Interviewer: What is the target?

Designer: Spore protein SP21, from an unclassified bacterium, possibly just one domain of it. Nothing here is measured: all structures and effects on binding are a model's predictions.

Interviewer: The target sequence is MALHVIRVIRDLADQGSSAMHRPRNFYCAEGDDARCSKWEPNTDIFECADHVIIRLELAGIRREAISVLVKNGRLTISGVRQEKRPNETIYYHQLEIHYGLFRKVISIPEDIEHNDITAVLDDGLLEIKISKNSQVVEIPISAEGAEPKA

The starting binder, a 68-residue minibinder, is GDDDTITLIAYNANKNRYIRFEANLEGIDFDPEDAFHMQVDGKLIILAELEVDGEWELYALVFDLDDQ

This is the structural model for those sequences.
Amino acid sequence: MALHVIRVIRDLADQGSSAMHRPRNFYCAEGDDARCSKWEPNTDIFECADHVIIRLELAGIRREAISVLVKNGRLTISGVRQEKRPNETIYYHQLEIHYGLFRKVISIPEDIEHNDITAVLDDGLLEIKISKNSQVVEIPISAEGAEPKA
Amino acid sequence: GDDDTITLIAYNANKNRYIRFEANLEGIDFDPEDAFHMQVDGKLIILAELEVDGEWELYALVFDLDDQ
């Protein structure tokens, strides 16, 4: 997989520019605007005999809008939840659902960091499974004595 | 994990499932907590601030998922 590196134009961060020309869609100034902030999904982390399970509430998010990055003992889930808006004037009475960019960072143990990781999005729940076993054990025991043939 | 390799998990529409793959950062280092990643048109894009010549600048690290 080839890496391409692109420097982003400084106009998005230009301090000498008029504040009127700063696009809000690319940069959330100060973080005081909750609608521009990256939101953090509700997350459960638990384990079973063979897996560590990470489960995130990501209702209304397309599977292509979710990506997972594992680096330096951290698992990062990020993406975007797009708000569907009627093409008409809207008067809001209550706003609690978070839209826009989301990100969740989870520390994972080093001894499982490189194990198998799978992900499934079903009914608005993303479930990430990290195997606790680093290898599939196919040993001759089943071939030599686990099932008598003769 | 101490090398330049990262693990990525992203949805592959042709296979109709999430796939796991590894990518080489080629010596670039960033803190995941200071970065954001997204998938656009078969590419994975990592937006990260990198220090170059004493200045922090925004870079896009772009991987082509369709090569998998």

Where does it sit?

Designer: Binder strand 1 pairs with target V68 and V70, and strand 5 with target H4, I6 and V8. Between them, a binder loop meets target K71, R74 and R103.

Interviewer: The first design mutates the binder with L61V. L61, in strand 5, rests on target V5.

Designer: Predicted binding is unchanged. The shorter valine only grazes target L3, H4 and V5, so that packing seems dispensable. We keep the starting design.

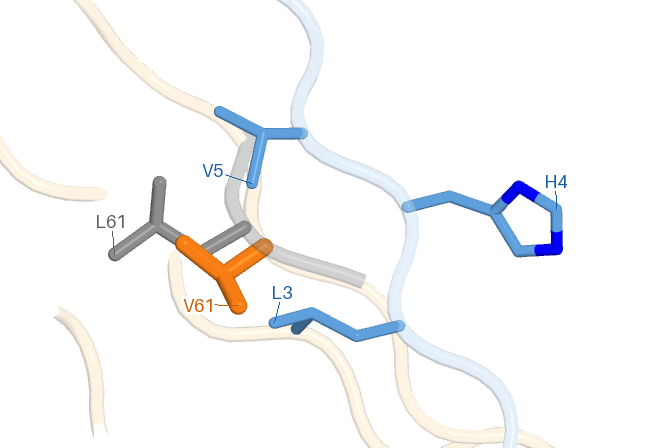
L61V beside target L3, H4 and V5, with the old side chain gray, the new one orange and target residues blue. These views use one predicted model apiece and draw its polar contacts as dashes; the text counts only contacts that most of the models share.

Interviewer: What about Y11L with E57R? Y11 lies against target R63 and E64, and E57 forms a salt bridge with target R7.

Designer: That design underperforms badly in silico. Leucine retains only target R63, and the bridge disappears. Placing arginine near another arginine may be costly, though either mutation could be responsible.

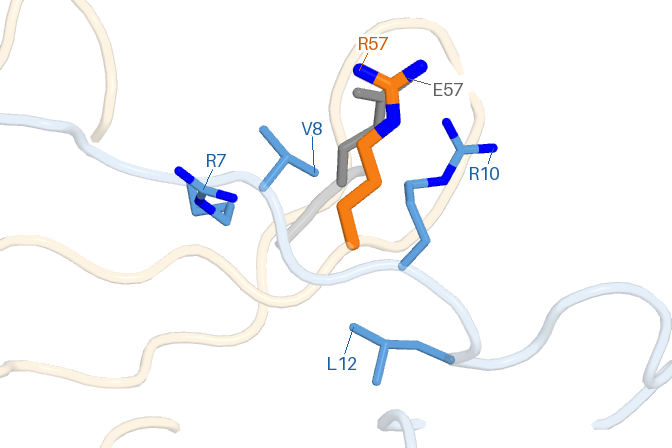
E57R with target R7, V8 and R10.

Interviewer: And L25Y, in the loop, where leucine touches target K71?

Designer: Predicted binding is reduced. Tyrosine reaches both target K71 and L3, but binder I6 loses target L69. The larger ring may unsettle nearby packing.

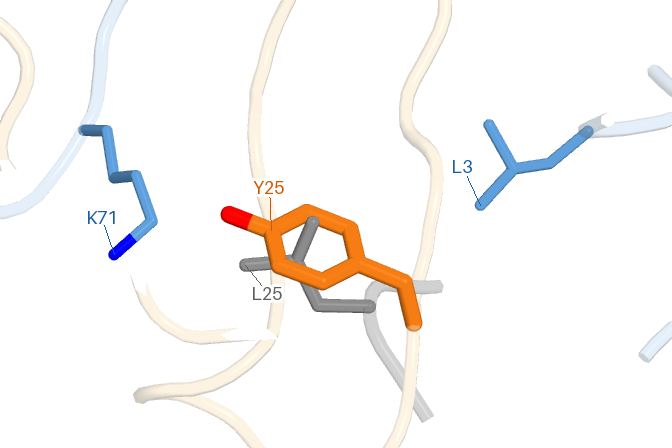
L25Y with target L3 and K71.

Interviewer: Next are L8I, I9H and F63L. L8 contacts target L69, I9 pairs with target V68 and touches I117, and F63 covers target M1 and L3.

Designer: The design is level in silico and is set aside. Histidine loses packing on target V68, but the backbone hydrogen bond and the other contacts you list survive, which probably explains the tolerance.

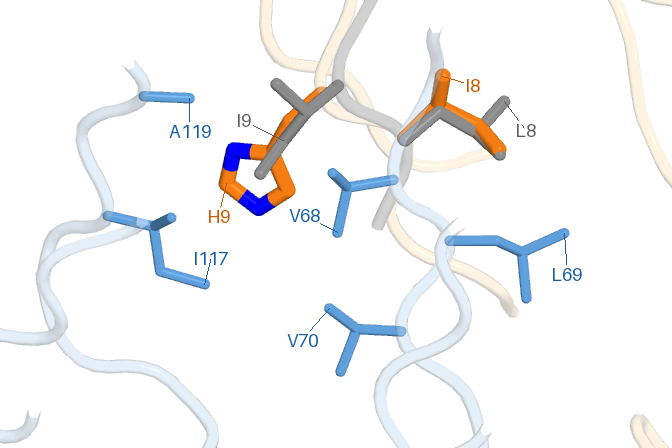
I9H and L8I with target V68, L69 and I117.

Interviewer: R20Q changes a strand 2 residue that forms a salt bridge with target D116.

Designer: It outperforms the start in silico and becomes the working design. Glutamine trades the bridge for a hydrogen bond to the backbone of target I117, which may suit a compact, neutral amide.

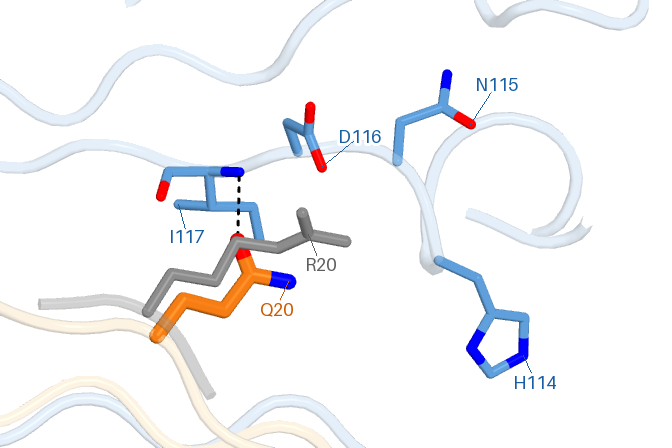
R20Q with target D116 and I117.

Interviewer: Suppose Q20R undoes that, giving up the glutamine's bond, while I9V shortens the side chain on target V68 and I117?

Designer: Predicted binding is unchanged, so Q20 and I9 stay. Valine keeps both contacts, and arginine now bonds to the backbone of target H114. Reaching the backbone here may matter more than which residue does it.

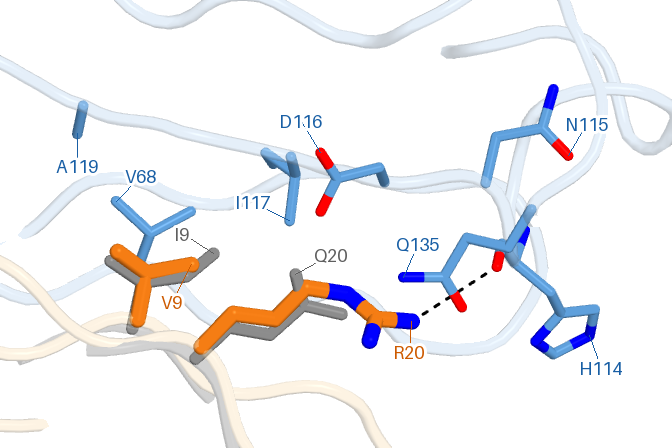
I9V and Q20R with target V68, H114 and I117.

Interviewer: How about Y18F with E49D? Y18 bonds to target R63's backbone and packs against R63, A119 and L126. E49 touches target P23.

Designer: There is no clear difference in silico, and neither is kept. Aspartate makes no lasting contact. Phenylalanine loses the bond but keeps the packing and adds target I66, suggesting the ring matters more than the hydroxyl.

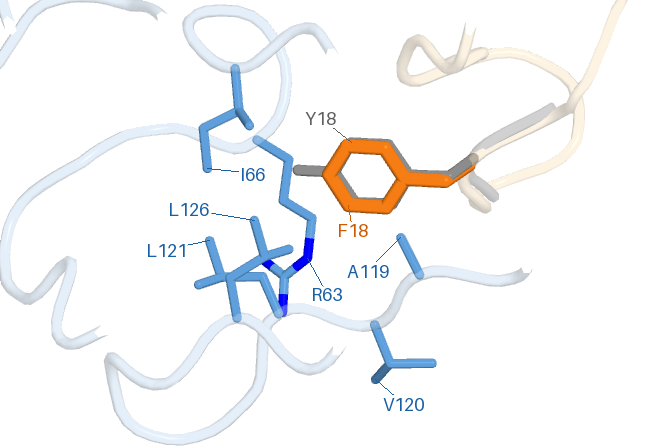
Y18F with target R63, I66, A119 and L126.

Interviewer: Now I9N, N24Q and E33P. I9 pairs with target V68, N24 brushes target L3, and E33 bonds with target R74 and R103.

Designer: Predicted binding is sharply reduced, and the pose is too uncertain to read contacts. Asparagine is polar for a hydrophobic patch, and proline removes a charge and a backbone NH, but the cause is unresolved.

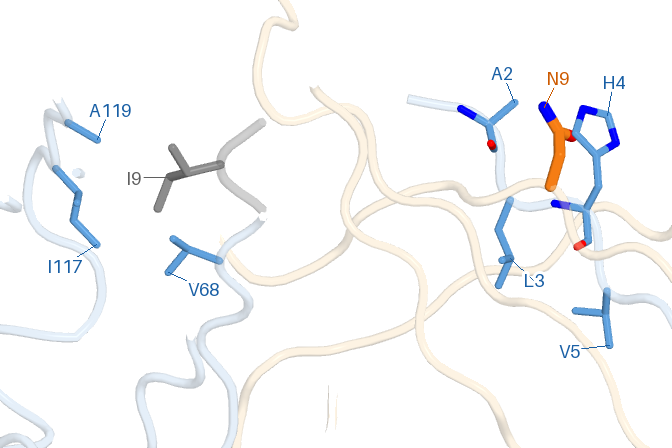
I9N near target V68 and I117, with the variant laid onto the earlier design's pose.

Interviewer: A10D alters a strand 1 alanine that scarcely meets target I66.

Designer: It underperforms in silico. Aspartate hydrogen-bonds to target S67, but binder F36 and H37 lose contacts with target S78. The new charge may disturb a more useful arrangement.

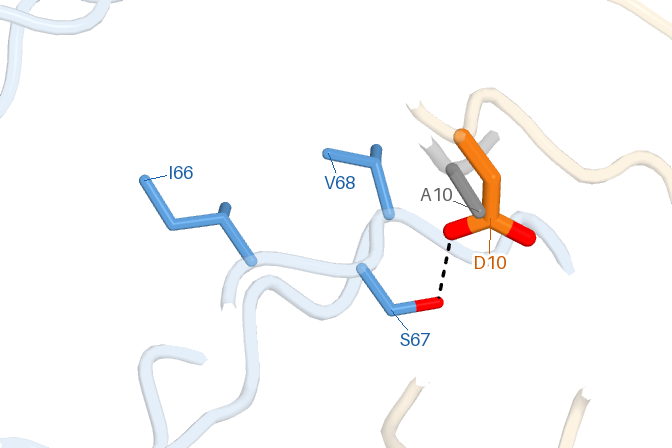
A10D with target I66, S67 and V68.

Interviewer: Then F21M with A60L? F21 sits against target M1, and A60 pairs backbones with target I6.

Designer: Predicted binding is improved, making this the working design. Both interactions persist, and binder L8 also reaches target M1. Better hydrophobic fit is plausible, but the contacts explain little and neither mutation is isolated.

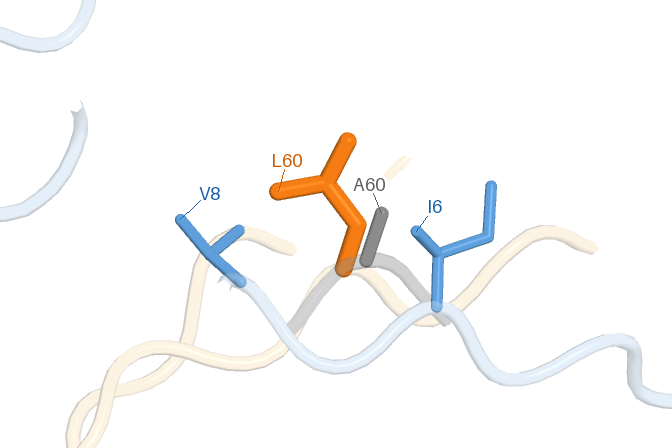
A60L with target I6 and V8.

Interviewer: What of E22Q with A35I? E22 skims target M1, and A35's backbone bonds to target R103.

Designer: The pair underperforms in silico. Those contacts remain, while binder H37 loses its bond to target S67's backbone. Added bulk nearby could be why, though that is uncertain.

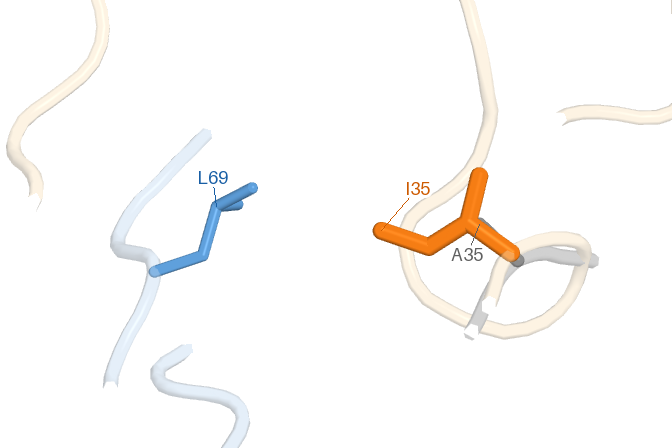
A35I with target L69.

Interviewer: Next, E26Q and Y59P. E26 touches target L3, and Y59, in strand 5, lies across target V5 and R7.

Designer: Predicted binding is reduced. Glutamine keeps its contact, but proline only brushes target I6. Losing the ring and putting proline into a paired strand is the likelier cause.

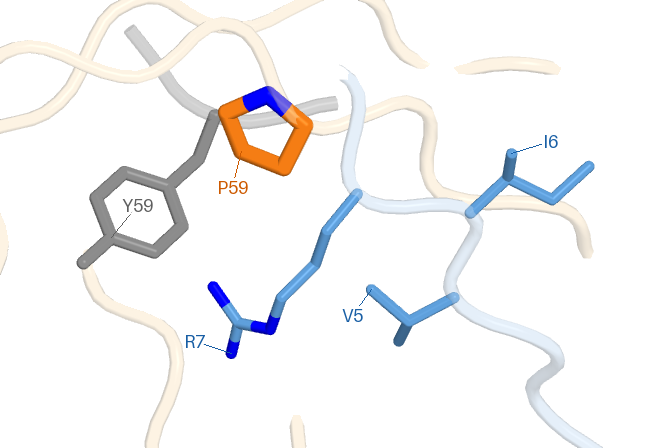
Y59P with target V5, I6 and R7.

Interviewer: And E26D, D31L and E57L? E26 touches target L3, while D31 and E57 form salt bridges with target R74 and R7, respectively.

Designer: This falls far behind the working design in silico. Both bridges vanish, and aspartate hardly reaches target L3. Leucine cannot complement arginine's charge, which probably contributes.

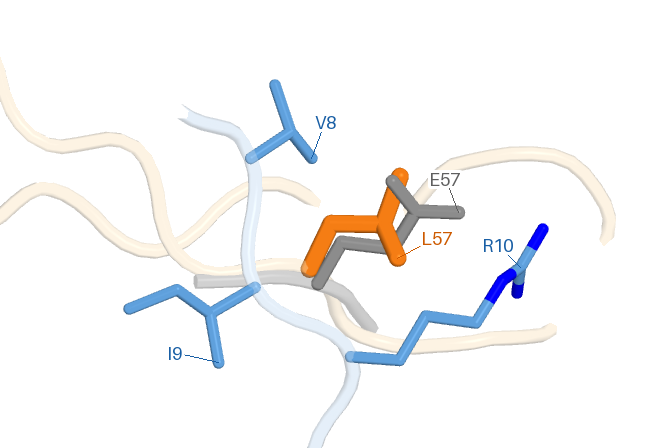
E57L with target V8, I9 and R10, with the old binder laid onto the new pose.

Interviewer: Consider N16D, F36L and L60K. N16 grazes target R63, F36 nestles among target Y27, K38, S78, L101 and R103, and L60 pairs with target I6.

Designer: Predicted binding is reduced, and the pose shifts. Aspartate gains a salt bridge to target R63, but leucine keeps only target Y27 and L101, and lysine loses the strand pairing. Those losses seem to outweigh the bridge.

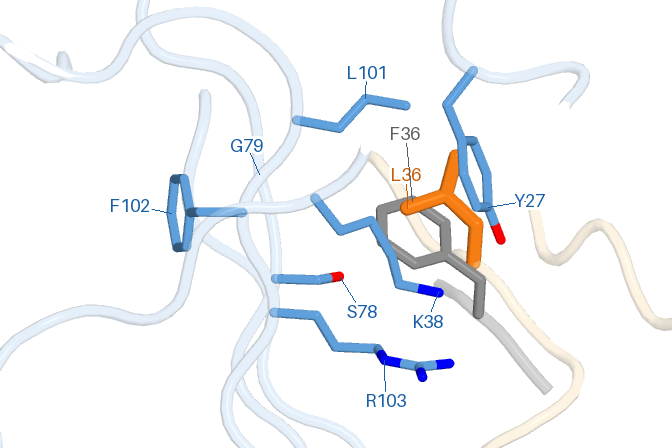
F36L with target Y27, K38, S78, L101 and R103.

Interviewer: What about G1S, T7I and L44F? G1 has no stable contact, T7 pairs with target V70, and L44 just reaches target S67.

Designer: Together they outperform the working design in silico and replace it. Serine stays free, isoleucine keeps the pairing and adds target H114, and phenylalanine packs against target S67 and V68. The extra nonpolar coverage probably helps, though the credit cannot be divided.

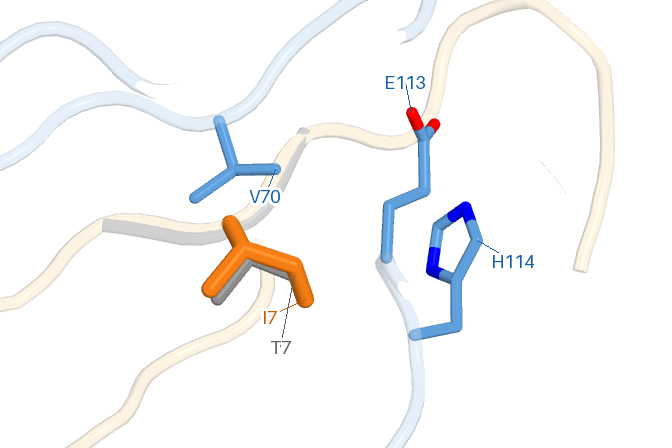
T7I with target V70, E113 and H114.

Interviewer: Then I28E with E55K? I28, in the loop, touches target V5, while E55 makes no lasting contact.

Designer: Predicted binding is greatly reduced. Neither new residue holds a contact, and binder L25 and E26 lose theirs. A charge replacing the hydrophobic I28 may loosen the loop, though E55K could contribute.

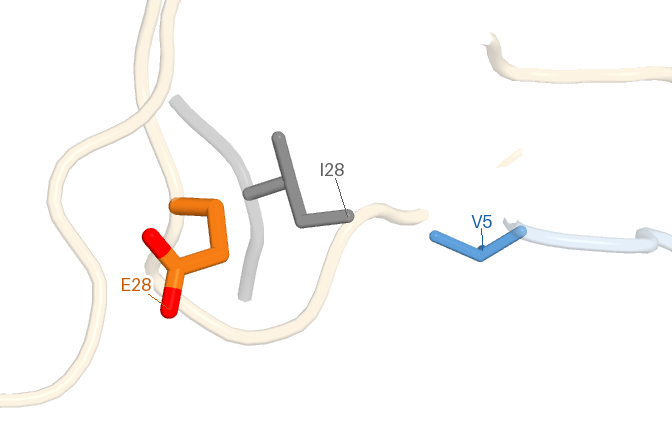
I28E with target V5.

Interviewer: And E49F? E49, in strand 4, now forms a salt bridge with target R10 and touches F26.

Designer: It underperforms in silico. The ring packs against target P23 and F26, apparently too little to repay the lost bridge. The earlier aspartate, which was tolerated, at least kept the charge.

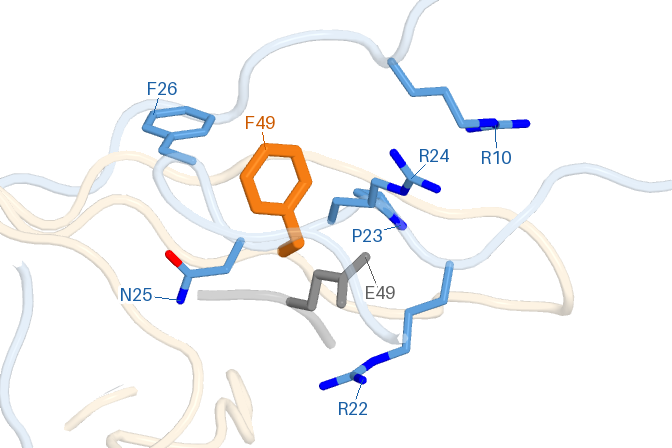
E49F with target R10, P23 and F26.

Interviewer: Which design is best overall?

Designer: The one carrying G1S, T7I, R20Q, F21M, L44F and A60L. It far outperforms the start in silico, with a confidently modelled interface.

Its sequence is SDDDTIILIAYNANKNRYIQMEANLEGIDFDPEDAFHMQVDGKFIILAELEVDGEWELYLLVFDLDDQ

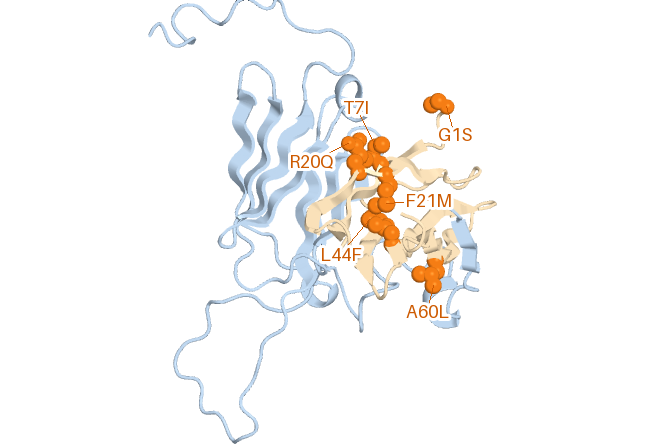
The final complex, with the target pale blue, the binder pale orange and side chains that differ from the start as orange spheres.

Interviewer: So what does this target want from a binder?

Designer: The predictions favor two paired strands: binder positions 7 and 9 against target V70 and V68, and 58, 60 and 62 against target V8, I6 and H4. Around these, they favor nonpolar side chains at binder 7, 21, 28, 44 and 60, and aromatic rings at 18, 36 and 59. Binder 20 suits a residue that bonds to target backbone, and H37 links target S67, T76 and S78. Acids at binder 31, 33 and 49 complement target arginines. An acid at 57 also looks worth keeping, although the final model lacks its bridge.

They disfavor proline at binder 33 or 59, new charges at 10, 28 or 60, and extra bulk at 25 or 35. Many of these mutations came in groups, so their individual effects remain inferences.